Side-chain changes in a minibinder against an SRPBCC domain-containing protein

The target is an SRPBCC domain-containing protein from Bacteroidota.

Target sequence: MFQIFHDVDIKASASDIYKMITTEEGLNIWWTTKSSGTPQINQQYNFYFTDDYDWYARVIDCETDKFINFKLEKADKDWISTSLKFEIIPKDTTTNMLRFEHIGWKQANDHFRRTNFCWGQYLAIMKKWLEK

Starting binder sequence: SQKERLREALLRLKPVVGPAARAFIEEQLEELDSGDFDDDAEGMSDEEFEEYRDFVFSRVLKYMAFDYMFSR

Modelled complex:
Amino acid sequence: MFQIFHDVDIKASASDIYKMITTEEGLNIWWTTKSSGTPQINQQYNFYFTDDYDWYARVIDCETDKFINFKLEKADKDWISTSLKFEIIPKDTTTNMLRFEHIGWKQANDHFRRTNFCWGQYLAIMKKWLEK
Amino acid sequence: SQKERLREALLRLKPVVGPAARAFIEEQLEELDSGDFDDDAEGMSDEEFEEYRDFVFSRVLKYMAFDYMFSR
């Protein structure tokens, strides 16, 4: 199994970061085209990108302003059985570190390598938006 | 004008981006040329327009990432 890891320092509150990851408004800023869901264990999120990429994940664990773990249930074939884990770790009074993991990849193929790069780009968009 | 500069930037990007980013740019160009945009933009300060522009480019960037992620 292969994993993608990104740590990003963000000069924003844990609450603001958590909202970016868990709300339709937040997700649509940096990642999805449309989305829906509630950050409660066993609730399903929709992550919509295009009609051909209309994905679903389940919240397998979460705690407000601290972390959320999504399990992909409908996604690209390489993403099925993978999980997205977001953890917000306090660094100081103005800065939190967002620890991101994309775990459960069966192969470190070209798609995995491209996805690794793209997650960095996505998280940079979130960071820039929150720090403006 | 800020609107014209945004249109010009999007027109320059359109031929060099992938399909999802291009579709968004085409949609955005149509919106910029619409009466609905002119009504919505009426009364925008320079700062408000800059925030709108930054939002548009953030969306272009995320669709470019999507295009790259799923390119074969």

All structures and effects on binding described here are computed, not measured.

The first variant puts asparagine in place of Ser58 and isoleucine in place of Leu61 in the binder's fourth helix. Both original residues graze the target's Ile125, and Ser58 also brushes Trp129. The modelled interaction is essentially unchanged, and the starting design is kept. Ile61 packs against Ile125, while Asn58 only skims Ile125 and Lys128, so these conservative changes appear to add little.

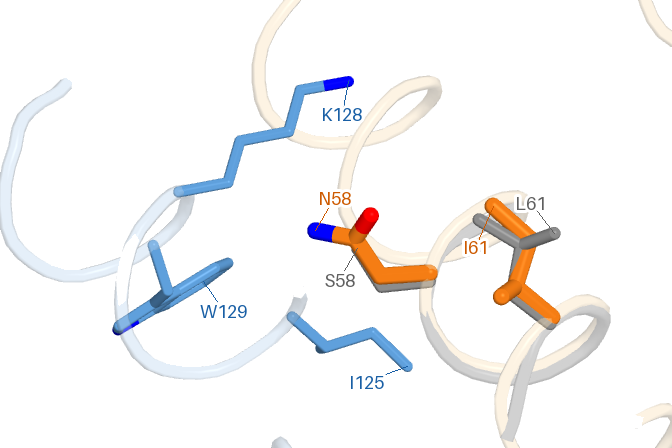
Changes at binder positions 58 and 61 near target Ile125, Lys128 and Trp129, with old side chains gray, new ones orange and target residues blue. In every panel, a dashed line is a polar contact in that particular model; the text follows the consensus of the predictions, so the two can differ.

The next variant has leucine in place of Met69, which rests against the target's Trp79, Thr115, Cys118 and Tyr122. The modelled interaction gets weaker. Leu69 keeps Thr115 and Cys118 but trades the two aromatic partners for His111 and Arg114. The branched side chain probably lacks the reach of methionine.

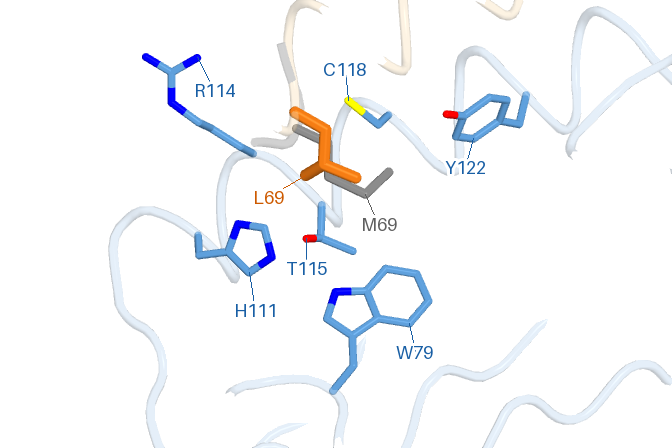
Leucine in place of Met69, with target Trp79, His111, Arg114, Thr115, Cys118 and Tyr122.

Tryptophan in place of Tyr63 is tested with isoleucine in place of Phe66. Tyr63 packs on and hydrogen-bonds to the target's Thr33, while Phe66 lies against Phe49, Thr50 and Tyr53 and bonds to Tyr122 through its backbone. The modelled interaction gets much weaker, and the binder cannot be placed reliably. Losing the ring at 66 is a plausible cause, though the bulkier residue at 63 may contribute.

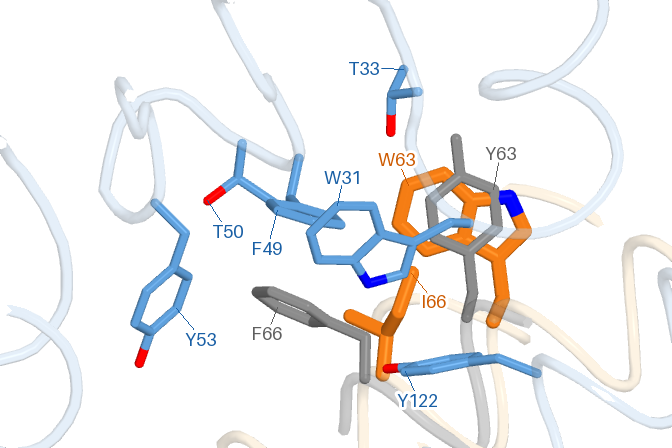
Tryptophan at 63 and isoleucine at 66, with target Trp31, Thr33, Phe49, Thr50, Tyr53 and Tyr122.

In the binder's terminal loop, glutamate goes in place of Ser71, whose backbone hydrogen-bonds to the target's Arg114. The modelled interaction holds steady, so serine stays. Glu71 packs against Arg114 and forms a salt bridge with it, which may only make up for the lost backbone bond.

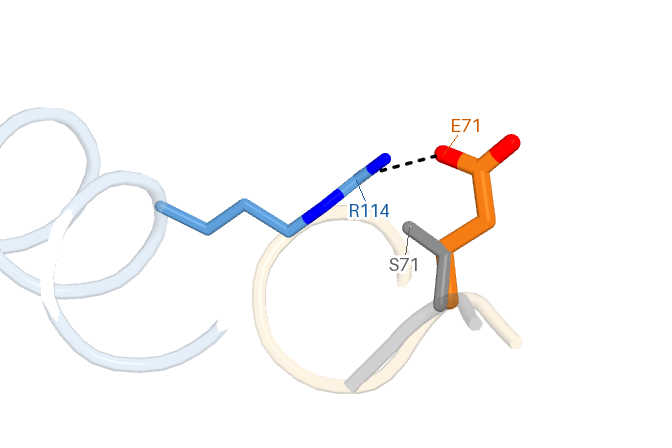
Glutamate in place of Ser71, beside target Arg114.

Another variant carries glutamate in place of Lys62. This lysine lies along the target's Trp30, Trp31 and Tyr122 and hydrogen-bonds to the backbone of Asn28 and Thr32. The charge reversal makes the modelled interaction weaker. Glu62 touches Trp30, Tyr122 and Ile125 and gains a backbone bond to Tyr122, but loses Trp31 and both original bonds. The likely reason is that a carboxylate cannot donate hydrogen bonds to backbone carbonyls as lysine does.

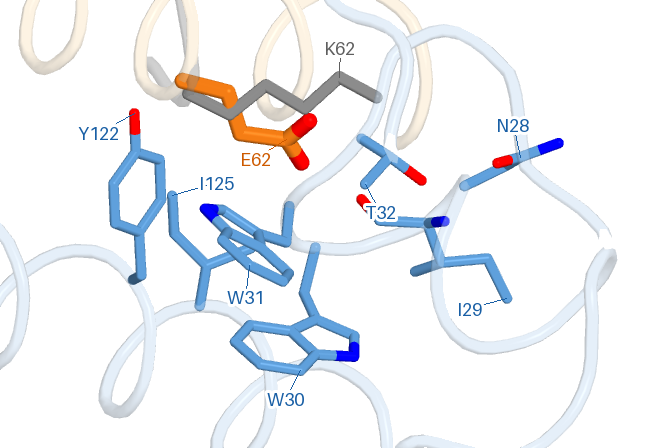
Glutamate in place of Lys62, with target Asn28 to Thr32, Tyr122 and Ile125.

Histidine in place of Phe55 is paired with proline in place of Phe66. Phe55 packs on the target's Trp129, and Phe66 on Phe49, Thr50 and Tyr53. The modelled interaction becomes far weaker, with no dependable bound arrangement. Proline removes a ring and probably distorts the helix, but its effect cannot be separated from that of the more polar residue at 55.

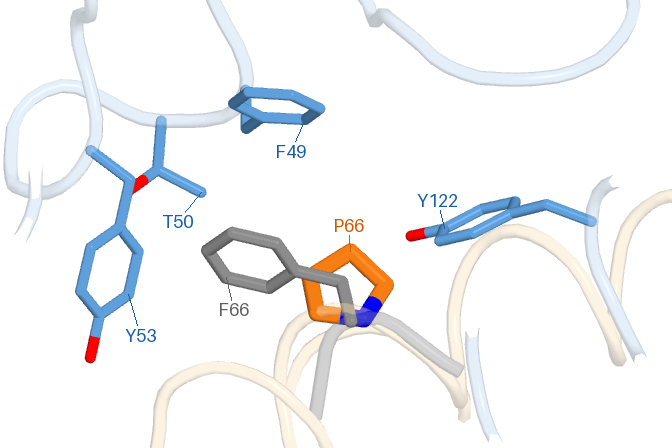
Proline in place of Phe66, with target Phe49, Thr50, Tyr53 and Tyr122.

Asparagine is then tried in place of Arg59, which has only a glancing contact with the target's Thr33. The modelled interaction stays about the same, and the change is not kept. Asn59 brushes Asn28 instead, suggesting that neither side chain contributes much.

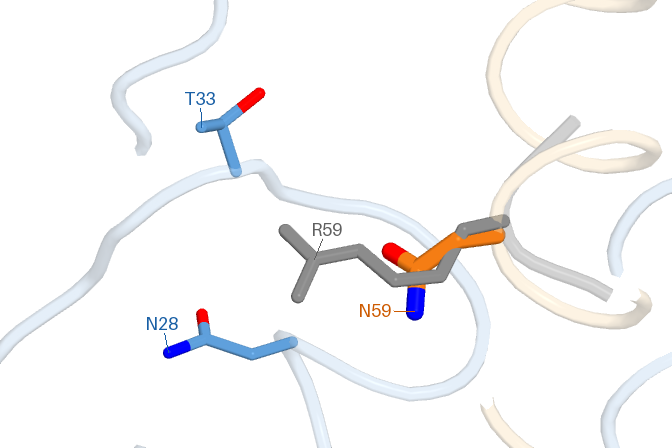
Asparagine in place of Arg59, near target Asn28 and Thr33.

The following variant has proline in place of Phe70, whose ring sits among the target's Tyr53, Trp55, Asp76 and His111. Here the modelled interaction weakens. Pro70 reaches only His111 and Arg114, and contacts shift along the binder's helix, with Tyr63 losing its bond to target Thr33. Proline is probably too short for this site and may also disturb the helix end.

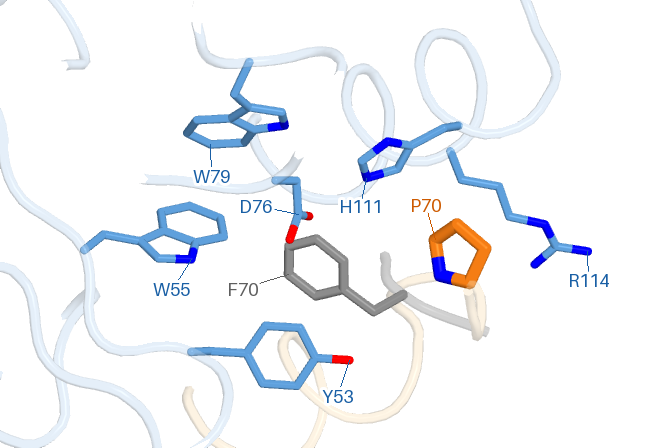
Proline in place of Phe70, with target Tyr53, Trp55, Asp76, Trp79, His111 and Arg114.

Phenylalanine in place of Tyr68 removes the hydroxyl from a residue that packs on the target's Arg114, Phe117 and Cys118 and bonds to Arg114 through its backbone. No real change in the modelled interaction follows, and tyrosine is retained. Phe68 makes the same contacts, so the hydroxyl appears dispensable.

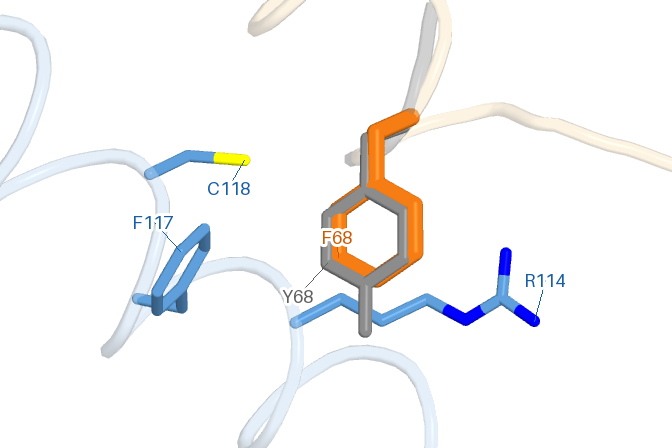
Phenylalanine in place of Tyr68, with target Arg114, Phe117 and Cys118.

Leucine in place of Tyr63 is combined with tryptophan in place of Ser71. The original residues hydrogen-bond to the target's Thr33 and Arg114, respectively. The pair gives a weaker modelled interaction. Each new side chain only grazes the old partner, and the binder's Met69 loses contact with target Tyr122. Either lost hydrogen bond could contribute.

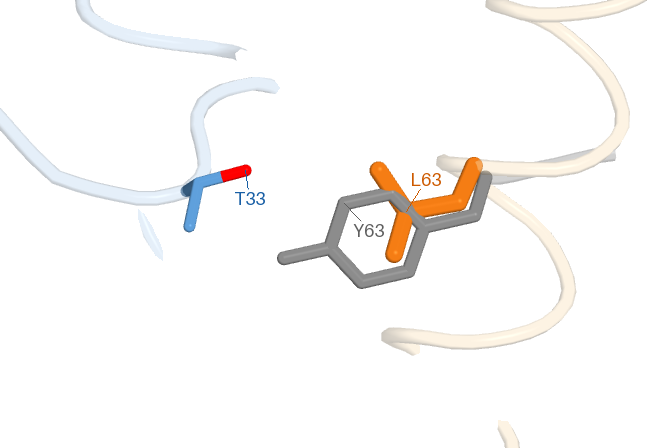
Leucine in place of Tyr63, beside target Thr33.

A further variant puts lysine in place of Phe66 and glutamate in place of Met69. The original residues cover a largely aromatic target surface that includes Phe49, Tyr53, Trp79 and Tyr122. The modelled interaction is much weaker, and the binder's position becomes uncertain. Burying charges against this surface is probably costly, although the share of each change is unknown.

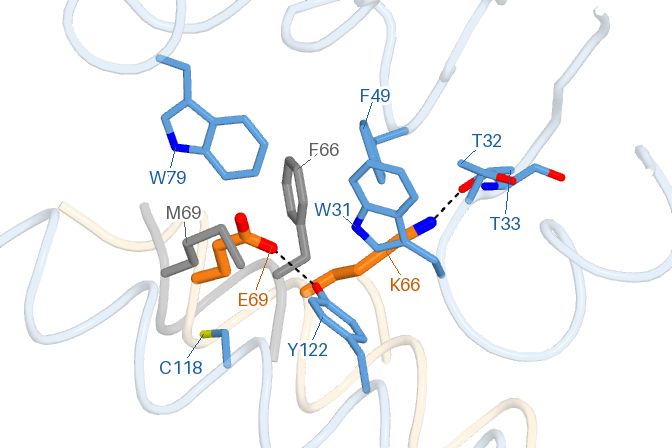
Lysine at 66 and glutamate at 69, with target Trp31, Thr32, Thr33, Phe49, Trp79, Cys118 and Tyr122.

Next comes threonine in place of Ala65, a small residue packed against the target's Cys118 and Tyr122. The modelled interaction gets stronger, and this variant becomes the best design so far. Thr65 keeps that packing and adds a hydrogen bond to the target's Gln121, which likely explains the gain. Elsewhere, the binder's Leu61 settles against Ile125, while Tyr63 loses its bond to Thr33.

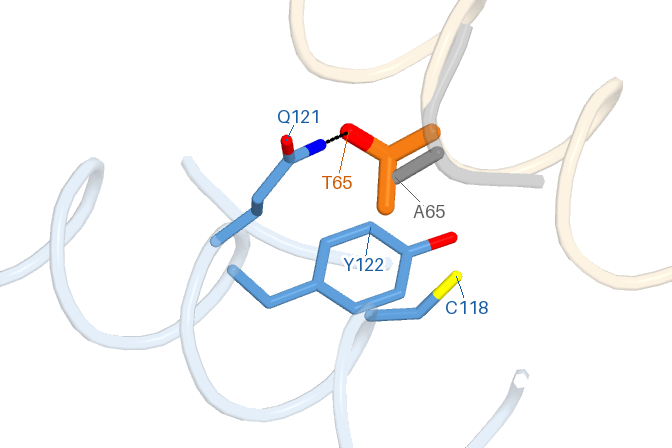
Threonine in place of Ala65, with target Cys118, Gln121 and Tyr122.

With Thr65 carried forward, valine goes in place of Tyr63 and leucine in place of Phe70. Tyr63 now only skims the target's Thr33, while Phe70 still contacts Tyr53, Trp55, Asp76 and His111. The modelled interaction weakens sharply. Both new residues keep the same partners, so local contacts do not explain the result. The binder's Phe55, Leu61 and Thr65 lose their contacts with Trp129, Ile125 and Gln121, which suggests a shift of the helix.

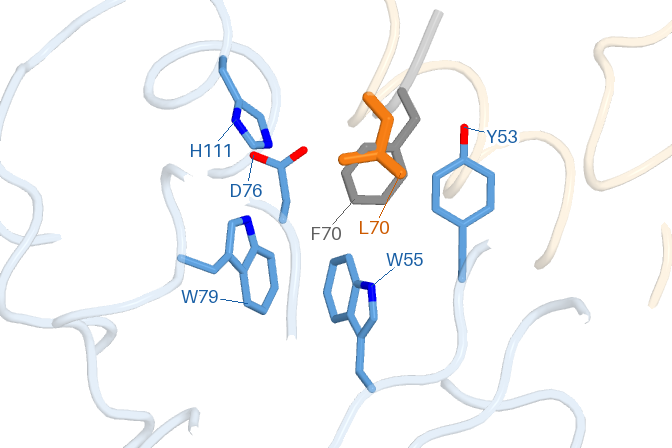
Leucine in place of Phe70, with target Tyr53, Trp55, Asp76, Trp79 and His111.

Alanine is tested in place of Leu61, which packs on the target's Ile125. Relative to the best design so far, the modelled interaction is weaker. Ala61 still touches Ile125, but a methyl group presumably buries less nonpolar surface than leucine or isoleucine.

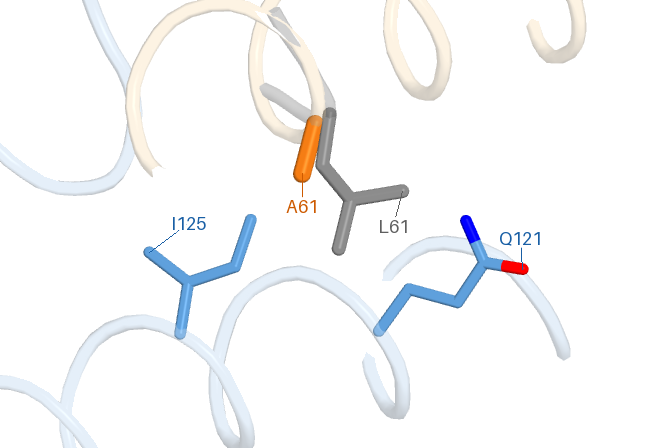
Alanine in place of Leu61, near target Gln121 and Ile125.

Methionine in place of Phe70 brings a flexible chain to the site formed by the target's Tyr53, Trp55, Asp76 and His111. The modelled interaction is comparable, and phenylalanine stays. Met70 keeps the same partners, although the binder's Phe66 loses contact with Thr50 and Ser71 loses its bond to Arg114. A ring therefore seems not to be essential at 70.

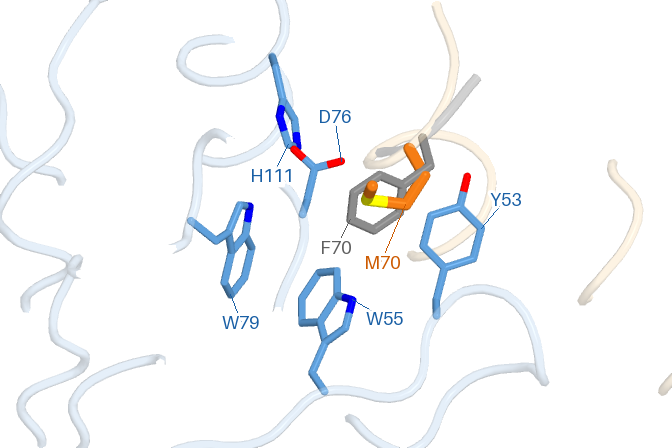
Methionine in place of Phe70, with target Tyr53, Trp55, Asp76, Trp79 and His111.

Lysine in place of Ala23 is introduced with glutamine in place of Arg59. Ala23, in the binder's second helix, has no lasting target contact, and Arg59 here just brushes the target's Asn28. Together the changes make the modelled interaction stronger, giving a new best design so far. Gln59 hydrogen-bonds to the backbone of target Ile29, and the binder's Tyr63 regains its bond to Thr33, while Lys23 makes no steady contact. Glutamine may reach a backbone group that the shorter asparagine misses, but neither change is tested alone.

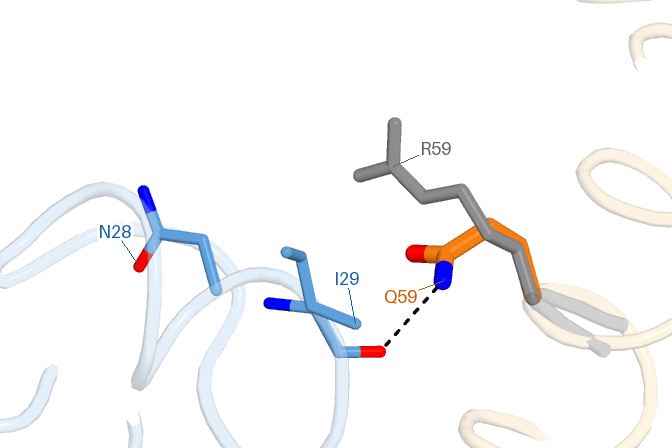
Glutamine in place of Arg59, with target Asn28 and Ile29.

On this background, lysine goes in place of Leu61 and serine in place of Arg72. Leu61 packs on the target's Ile125, and Arg72 forms a salt bridge with Asp76 while lying near the like-charged Arg114. The modelled interaction gets far weaker. Lys61 has no stable target contact, Ser72 hydrogen-bonds to Asp76, and several contacts along the binder's helix rearrange. The lost nonpolar packing, the lost salt bridge or both may be responsible.

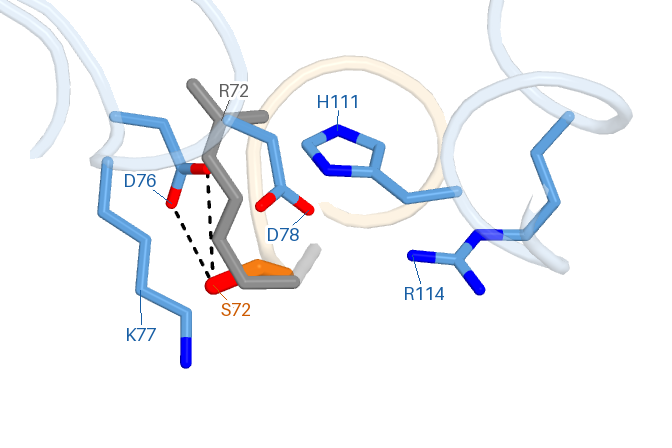
Serine in place of Arg72, with the earlier binder overlaid on the new pose, near target Asp76, Lys77, Asp78, His111 and Arg114.

Histidine is also tried in place of Phe70, again at the target's Tyr53, Trp55, Asp76 and His111. The modelled interaction remains about level, and the change is not adopted. His70 packs on Tyr53 and Trp55 and hydrogen-bonds to Asp76. That bond may be offset by the loss of the binder's Arg72 salt bridge to Asp76 and its Ser71 backbone bond to Arg114.

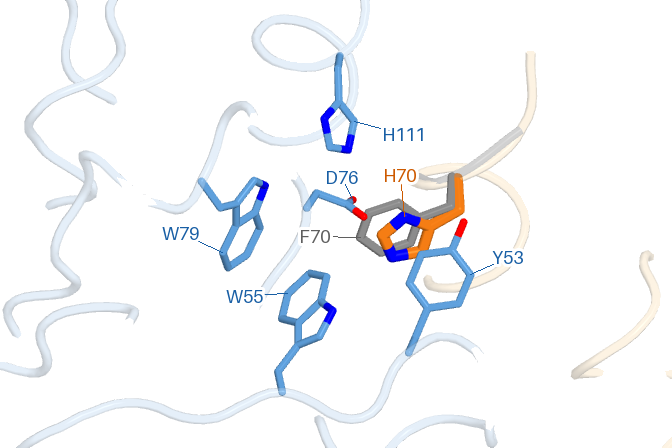
Histidine in place of Phe70, with target Tyr53, Trp55, Asp76, Trp79 and His111.

The best design overall carries Lys23, Gln59 and Thr65. Its modelled interaction is much stronger than that of the starting design, and its interface is predicted with confidence.

Final binder sequence: SQKERLREALLRLKPVVGPAARKFIEEQLEELDSGDFDDDAEGMSDEEFEEYRDFVFSQVLKYMTFDYMFSR

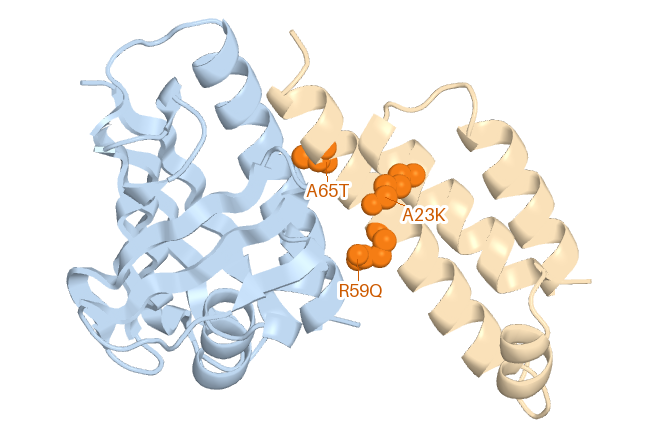
The final complex, with the target pale blue, the binder pale orange and side chains that differ from the start as orange spheres.

Against this target, the predictions favor a helix that lays nonpolar side chains on an aromatic-rich surface and adds hydrogen bonds around it. At the center, they favor the binder's Met69 against Trp79 and Tyr122, Lys62 reaching past Trp30 and Trp31 to the target backbone, and Phe66 against Phe49 and Tyr53, although Phe66 is only ever changed alongside another residue. Binder position 61 suits a sizeable aliphatic side chain facing Ile125, position 68 accepts tyrosine or phenylalanine, and position 70 accepts phenylalanine, methionine or histidine.

The favored polar contacts run from the binder's Thr65 to Gln121 and, less certainly, from Gln59 to the Ile29 backbone. Phe55, Tyr63 and Arg72 are best retained in the binder, though that evidence also comes from paired changes. The predictions argue against proline in the contact helix, an acidic residue at 62, alanine at 61, leucine at 69, and charges introduced together at 66 and 69.